Biochemist: The target is a bacterial outer membrane lipoprotein-sorting protein: MNIRKTLLTAALLAGAGVAAAAGTAPPAAAPNADTLMRAVRARNDGRDVYSDVKLVLVDERGGRRVRELRYLQKDYGADEKLTLYFTTPNDVRGVGFQSFTYDERAGRSDDQWIYLPAFRQVRRIASADKRGSFMGSEFSYIDLEKLRVTDYRQRTTGEATVLGRACWTVERTPVNDEVIARTGYHKTVVWVDKATNVVLKQTYYDAKGILFKQMDVARVEQVGGIWTVMQSDMHDRVSNKRSSLVFSNVRYDVGLADKLFAQSILKTGVGDADLPAVR

The starting minibinder is: DEERFLDEDIDENLNVFKLFLKGISEEEIREAFDRFIEQATPDLAEEFKRRYSRRWRRFYRELLEERDRR

Predicted complex (target, then binder):
Amino acid sequence: MNIRKTLLTAALLAGAGVAAAAGTAPPAAAPNADTLMRAVRARNDGRDVYSDVKLVLVDERGGRRVRELRYLQKDYGADEKLTLYFTTPNDVRGVGFQSFTYDERAGRSDDQWIYLPAFRQVRRIASADKRGSFMGSEFSYIDLEKLRVTDYRQRTTGEATVLGRACWTVERTPVNDEVIARTGYHKTVVWVDKATNVVLKQTYYDAKGILFKQMDVARVEQVGGIWTVMQSDMHDRVSNKRSSLVFSNVRYDVGLADKLFAQSILKTGVGDADLPAVR
Amino acid sequence: DEERFLDEDIDENLNVFKLFLKGISEEEIREAFDRFIEQATPDLAEEFKRRYSRRWRRFYRELLEERDRR
Repeated sequence: MNIRKTLLTAALLAGAGVAAAAGTAPPAAAPNADTLMRAVRARNDGRDVYSDVKLVLVDERGGRRVRELRYLQKDYGADEKLTLYFTTPNDVRGVGFQSFTYDERAGRSDDQWIYLPAFRQVRRIASADKRGSFMGSEFSYIDLEKLRVTDYRQRTTGEATVLGRACWTVERTPVNDEVIARTGYHKTVVWVDKATNVVLKQTYYDAKGILFKQMDVARVEQVGGIWTVMQSDMHDRVSNKRSSLVFSNVRYDVGLADKLFAQSILKTGVGDADLPAVR
Repeated sequence: DEERFLDEDIDENLNVFKLFLKGISEEEIREAFDRFIEQATPDLAEEFKRRYSRRWRRFYRELLEERDRR
């Protein structure tokens, strides 16, 4: 279920980050924004999910580089665990990343760790570092976390069409300076598909109110009855660099072993024997 | 073009290296950088260390400066 939740970190976060309403039906009353964003966070994501992922980096001169990774996610009651494991190219091979998402009612921030083969160590990612670039991309570490409702004041501001889908627009403002420091975001706006609660677009604003990056979902599909973001594109408007997360071979409810979510897997790696069968 | 490719790869990986700098010795940073180059460019590692030494020393210095800030 939670590829979407994690890219939907971008998509759930973006998922959750406007245009005029389309024209022929009476406007529905705008929903309460907190209720809408809770529905976004609560979207069906299966018990677990595996996917192959390409992280595509495009520099300001159009140079393209591709990194491949394995994406594994599993529900643990109200909590969730994500493991990413890079397989190519050589400069990132063996890098591991974990993000543990806690029940938001626990009042604690989510935890992240990274392993680099060069250092032969696992390091916890401090809150101040989460706004940094994930593996050289325009996605930050915070963009990989599940959307947090309680970190933002939220207001439904309108309607738009994105990817041919009717969306609500929601303005999200951090509730305090700690959220701003952890995310680097002074405001975001998200476009939420009314029919599916998938976030299809997000814009991000700095302290001066300047739009500095934007996420667009390029492709969304049902996989086993679960609406799944198959590609998210991030554009840093200051540097003019772009990144994409491109999902393939998405499989929900495959029975991923718990060892894949223990921190020891970061040093061991996710091998072919750990993967579900793929046709 | 080869030099540009290496610079971009190093810069992007150095950003990730910064997560590991607290409490780490200068020797440990050098060893991590050497392991990275050997893994990333195994056929060219010694040539890169020698050929690009000025740029390498600059990036290495940047890591040390970042460690000291942390």

Structural biologist: The structures and outcomes we discuss are all computed, with no laboratory measurement behind them.

Biochemist: If we introduce F17Y, should we expect the binder to improve?

Structural biologist: No, expect no meaningful change. In the binder's first helix, Tyr17 rests against the target's Leu116, Ala118 and Phe119, just as Phe17 does. Keeping the aromatic ring probably preserves that nonpolar fit. The starting design remains our reference.

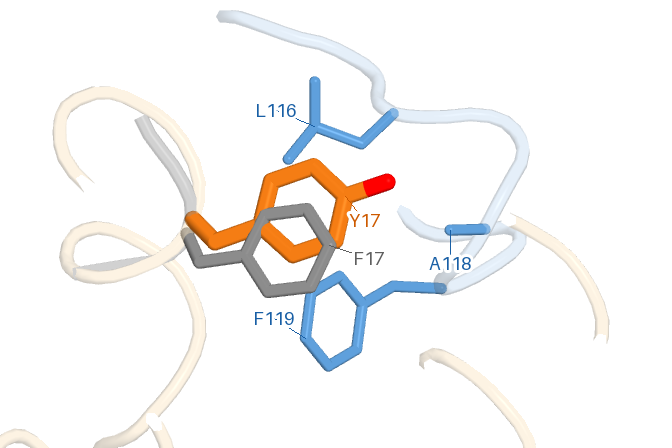
F17Y beside the target's Leu116, Ala118 and Phe119, with the old side chain gray, the new one orange and target residues blue. Each close-up shows one of several predicted models, with close polar atoms joined by dashes; only those that persist from model to model count as bonds in the text.

Biochemist: Is the predicted effect of E12D+I24Q on affinity positive, negative or null?

Structural biologist: Positive, and this becomes the reference. In the first helix, the shorter Asp12 keeps the glutamate's salt bridges to the target's Arg65 and Arg67. In the following loop, Gln24 still touches the target's Phe119 and adds a hydrogen bond to its Gln121, which isoleucine's side chain cannot make. The binder's Asp9 also gains a salt bridge to Arg67. The added polar contacts may help, but neither substitution can be credited alone.

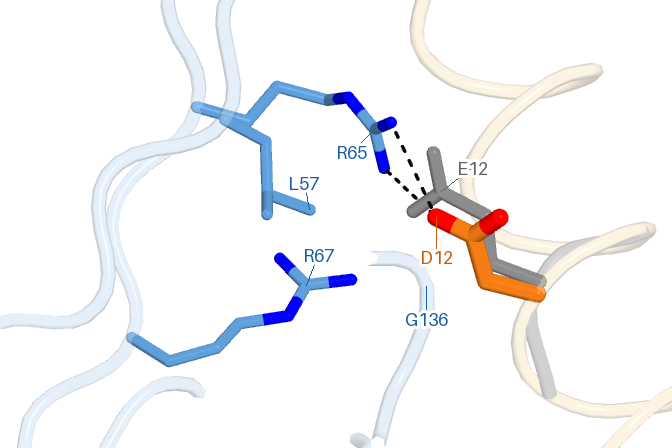
E12D with the target's Leu57, Arg65, Arg67 and Gly136.

Biochemist: Can A40G be regarded as beneficial for engaging the target?

Structural biologist: No, it is predicted to be severely detrimental, so we keep Ala40. This loop residue only grazes the target's Asn90, and glycine grazes Asn90 and Asp91, which hardly explains so large a drop. Farther away, the binder's Phe20 loses a backbone hydrogen bond to the target's Arg123. Perhaps glycine's flexibility unsettles the binder's shape.

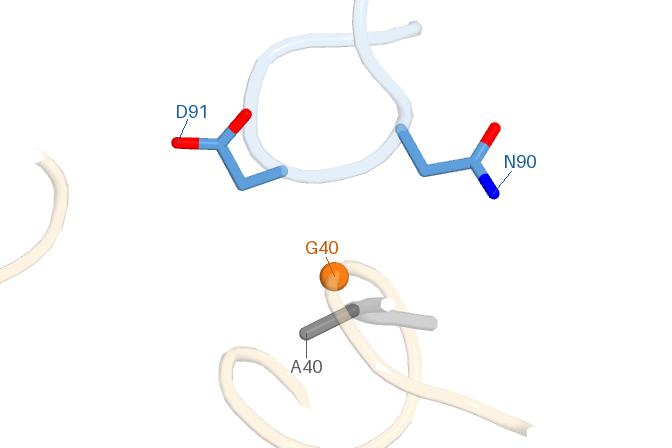
A40G near the target's Asn90 and Asp91.

Biochemist: For the next step, would you classify modelled binding with F5L as increased, decreased or unchanged?

Structural biologist: Increased, so Leu5 joins Asp12 and Gln24 in the reference. Early in the first helix, it lies against the target's Gly63 and Arg65, as phenylalanine does, while the binder's Glu8 gains contact with the target's Asp59. The smaller side chain may let the helix settle better against these strands.

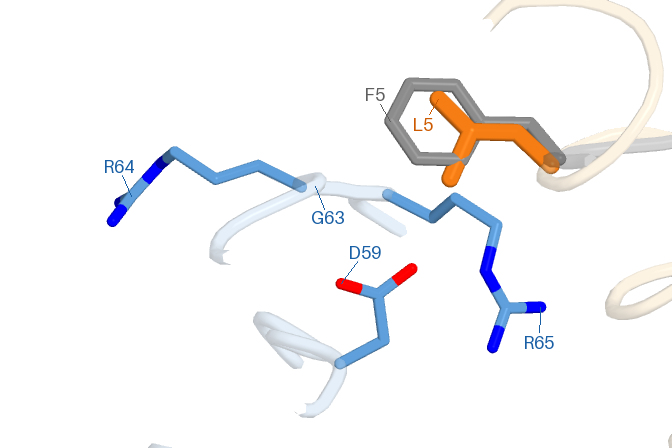
F5L with the target's Asp59, Gly63, Arg64 and Arg65.

Biochemist: Does L21F+R35E confer improved recognition of the target?

Structural biologist: No, predicted recognition worsens, and we keep neither. In the first helix, Phe21 makes fuller contact than leucine with the target's Phe119. In the second, Glu35 turns a possible repulsion from the target's Arg120 into a salt bridge, but gives up Arg35's hydrogen bond to the backbone of the target's Ala118. That bond may matter more than charge matching, though the bulkier Phe21 could also be responsible.

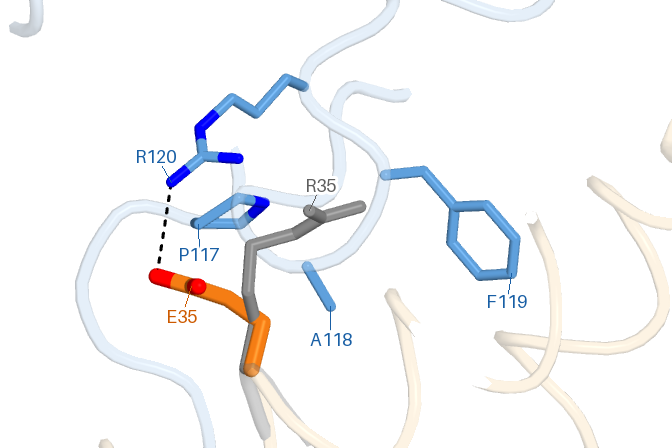
R35E beside the target's Pro117, Ala118, Phe119 and Arg120.

Biochemist: Suppose E8Q+V16I is present. Does this become a poorer binder?

Structural biologist: No, it is predicted to be about as good, and the reference stands. Both sit in the first helix. Glu8 forms a salt bridge with the target's Arg65 but lies near its acidic Asp59 and Glu60. Neutral Gln8 instead hydrogen-bonds to Asp59 and Arg65, so lost attraction and relieved repulsion may cancel. Ile16, like valine, nestles against the target's Leu116 and Met135.

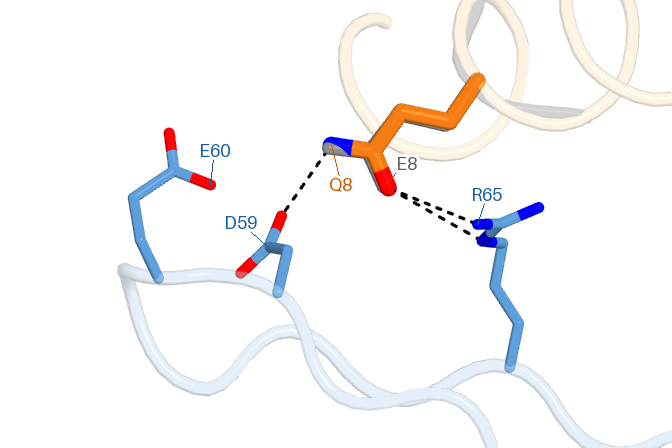
E8Q with the target's Asp59, Glu60 and Arg65.

Biochemist: Should we expect an improvement from N13W+F20W?

Structural biologist: No, expect a decline, so neither is kept. In the first helix, Trp13 retains asparagine's hydrogen bond to the target's Asp91 and spreads over its Val92, Leu116 and Met135. Trp20 occupies Phe20's site, formed by the target's Ile114, Tyr115, Leu116, Phe119, Gln121 and Arg123, but trades the backbone hydrogen bond with Arg123 for bonds to Gln121. Meanwhile, the binder's Asp12 loses its bridge to Arg67, and its Gln24 loses contact with Phe119. The extra bulk may shift the helix, though we cannot single out either tryptophan.

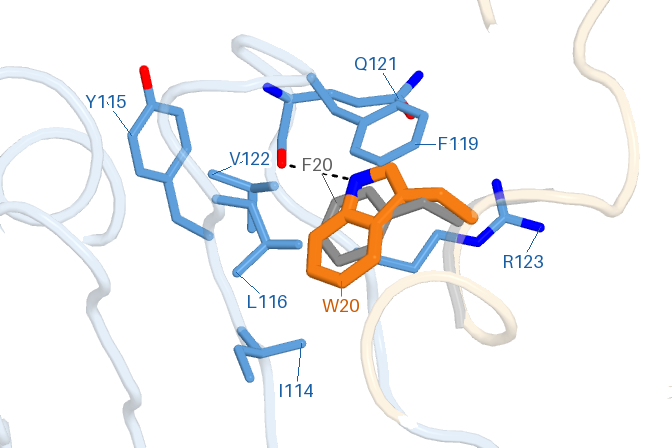
F20W among the target's Ile114, Tyr115, Leu116, Phe119, Gln121 and Arg123.

Biochemist: What about the predicted effect of D9S on affinity: positive, negative or null?

Structural biologist: Null, leaving the reference as it is. Asp9, in the first helix, forms salt bridges with the target's Arg65 and Arg67 but sits near its negatively charged Asp91. Serine simply hydrogen-bonds to Arg65. The charge seems dispensable, perhaps because the binder's Asp12 already engages both arginines.

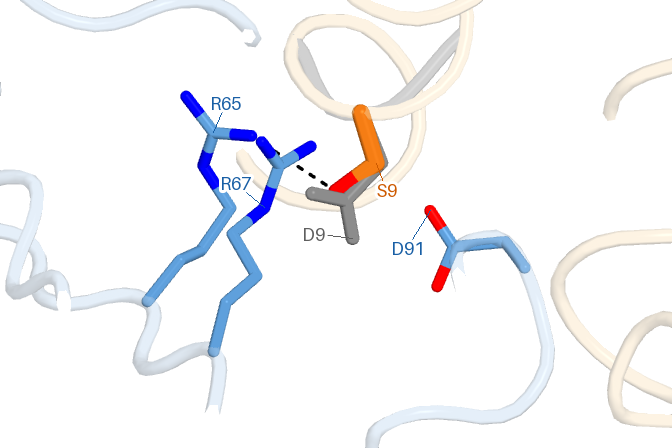
D9S with the target's Arg65, Arg67 and Asp91.

Biochemist: Would N15H+R70K be beneficial for engagement?

Structural biologist: No, it is detrimental in the prediction, and we drop it. Asn15, in the first helix, brushes the target's Ser133, and the C-terminal Arg70 forms a salt bridge with the target's Asp129. Neither replacement holds a consistent contact with the target. This step alone cannot tell us which change matters.

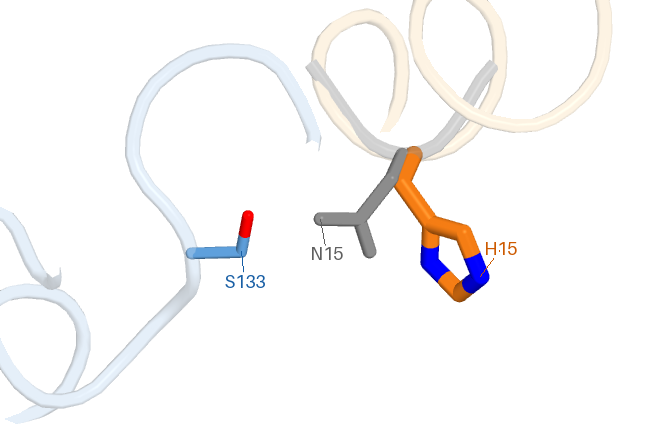
N15H near the target's Ser133.

Biochemist: With D9S+P42A, is computed binding increased, decreased or unchanged?

Structural biologist: Essentially unchanged, so the reference stays. Ser9 again replaces the salt bridges with a hydrogen bond to the target's Arg65. In the third helix, Pro42 has no lasting target contact, and alanine only skims the target's Asn90. The binder's Asp43 gains a hydrogen bond to Asn90, and its Ala40 takes over from its Leu44 against the target's Asp91, with no evident net benefit.

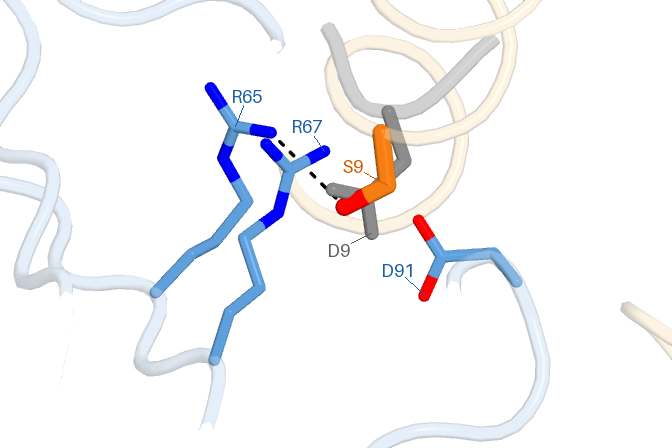
D9S beside the target's Arg65, Arg67 and Asp91.

Biochemist: Does F17R improve recognition?

Structural biologist: No, predicted recognition worsens sharply, and Phe17 stays. The variant cannot be placed reliably on the target, so we have no new contacts to interpret. Since tyrosine is tolerated here, I infer that the nonpolar patch of the target's Leu116, Ala118 and Phe119 suits a ring and accommodates a flexible, charged side chain poorly.

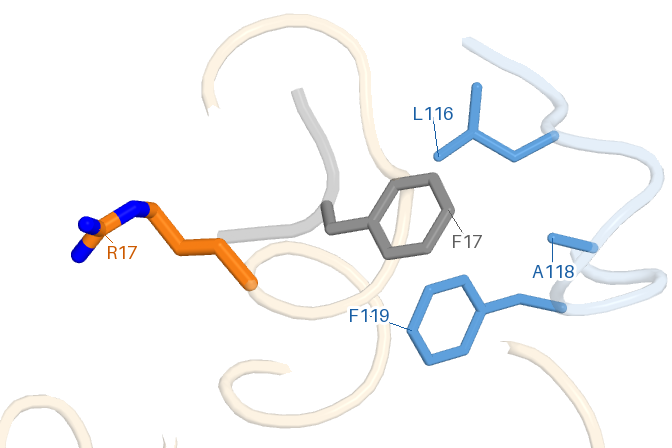
F17R, with the variant laid onto the reference pose, beside the target's Leu116, Ala118 and Phe119.

Biochemist: Suppose R70K is present alone. Is the binder poorer?

Structural biologist: No, it is expected to be about as good, and the reference is unchanged. Lysine loses the terminal salt bridge to the target's Asp129 at no apparent cost. That points to N15H, alone or in combination, as the source of the earlier decline, although Asn15's faint contact does not explain why.

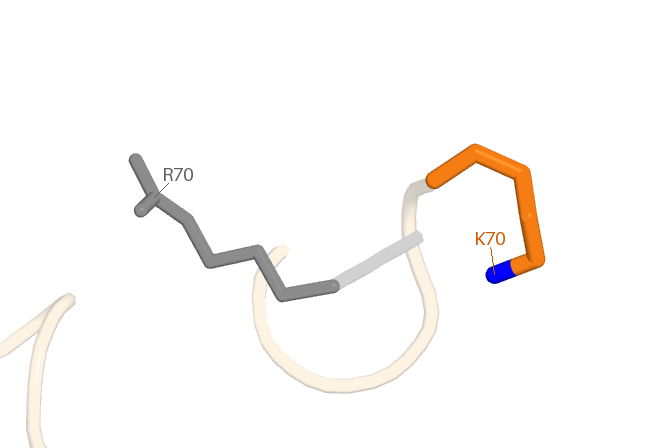
R70K, with the old binder laid onto the new pose and no target residue close enough to draw.

Biochemist: If we introduce F20I, should we expect improvement?

Structural biologist: No, expect a decline, so we retain Phe20. Isoleucine keeps the backbone hydrogen bond to the target's Arg123 and still touches its Leu116, Phe119 and Gln121, but no longer reaches its Ile114 and Tyr115. The binder's Leu21 gains contact with Phe119, apparently without compensating. Being hydrophobic seems insufficient here without the ring's reach and shape.

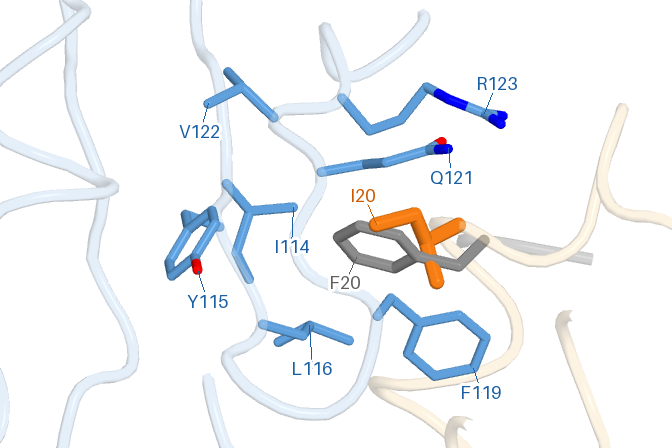
F20I among the target's Ile114, Tyr115, Leu116, Phe119, Gln121 and Arg123.

Biochemist: Is F20D+Q39S positive, negative or null for predicted affinity?

Structural biologist: Strongly negative, with no trustworthy bound arrangement, so we keep neither. Aspartate puts a charge where Phe20 fills a largely nonpolar site. In the second helix, serine may be too short to reproduce Gln39's hydrogen bonds to the backbone of the target's Asn90 and Arg93. Either could contribute.

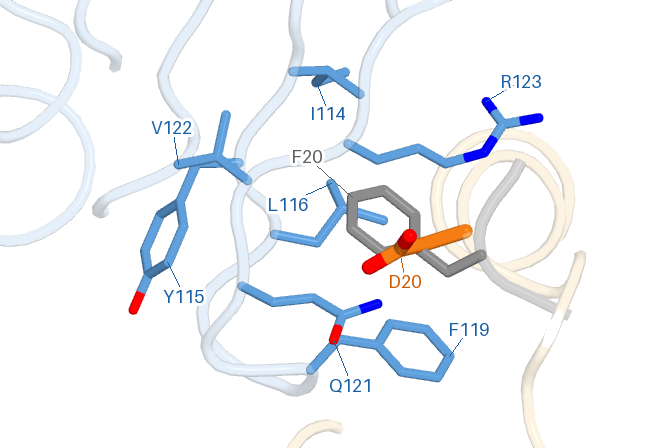
F20D with the target's Ile114, Tyr115, Leu116, Phe119, Gln121 and Arg123.

Biochemist: Which design is best overall?

Structural biologist: The one carrying F5L+E12D+I24Q, which has a confidently modelled interface and is predicted to bind better than the start: DEERLLDEDIDDNLNVFKLFLKGQSEEEIREAFDRFIEQATPDLAEEFKRRYSRRWRRFYRELLEERDRR

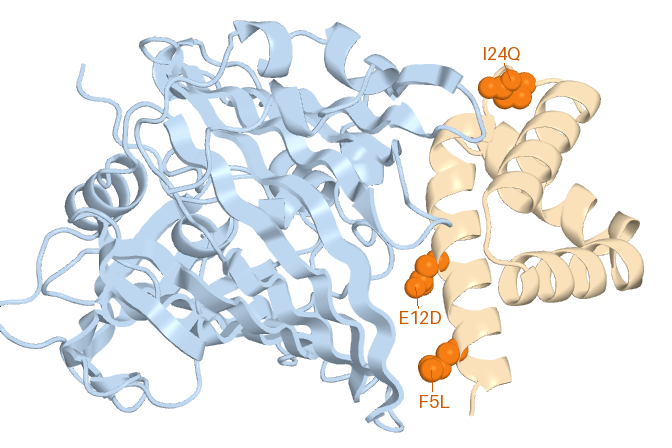
The final complex, with the target pale blue, the binder pale orange and side chains differing from the start as orange spheres.

Biochemist: So what does this target want from a binder?

Structural biologist: The predictions favor a hydrophobic face on the first helix, with an aromatic ring at 17 against the target's Leu116, Ala118 and Phe119, phenylalanine at 20 reaching its Ile114 and Tyr115, and a branched aliphatic side chain at 16. They prefer leucine to phenylalanine at 5, and favor Asp12, facing the target's Arg65 and Arg67, together with Gln24, bonding to its Gln121. Arg35 and Gln39 grip the target's backbone and look worth keeping, though neither is tested alone.

The charges at 8, 9 and 70 appear negotiable. The predictions argue against arginine at 17, a smaller side chain at 20, glycine at 40, paired tryptophans at 13 and 20, and probably histidine at 15.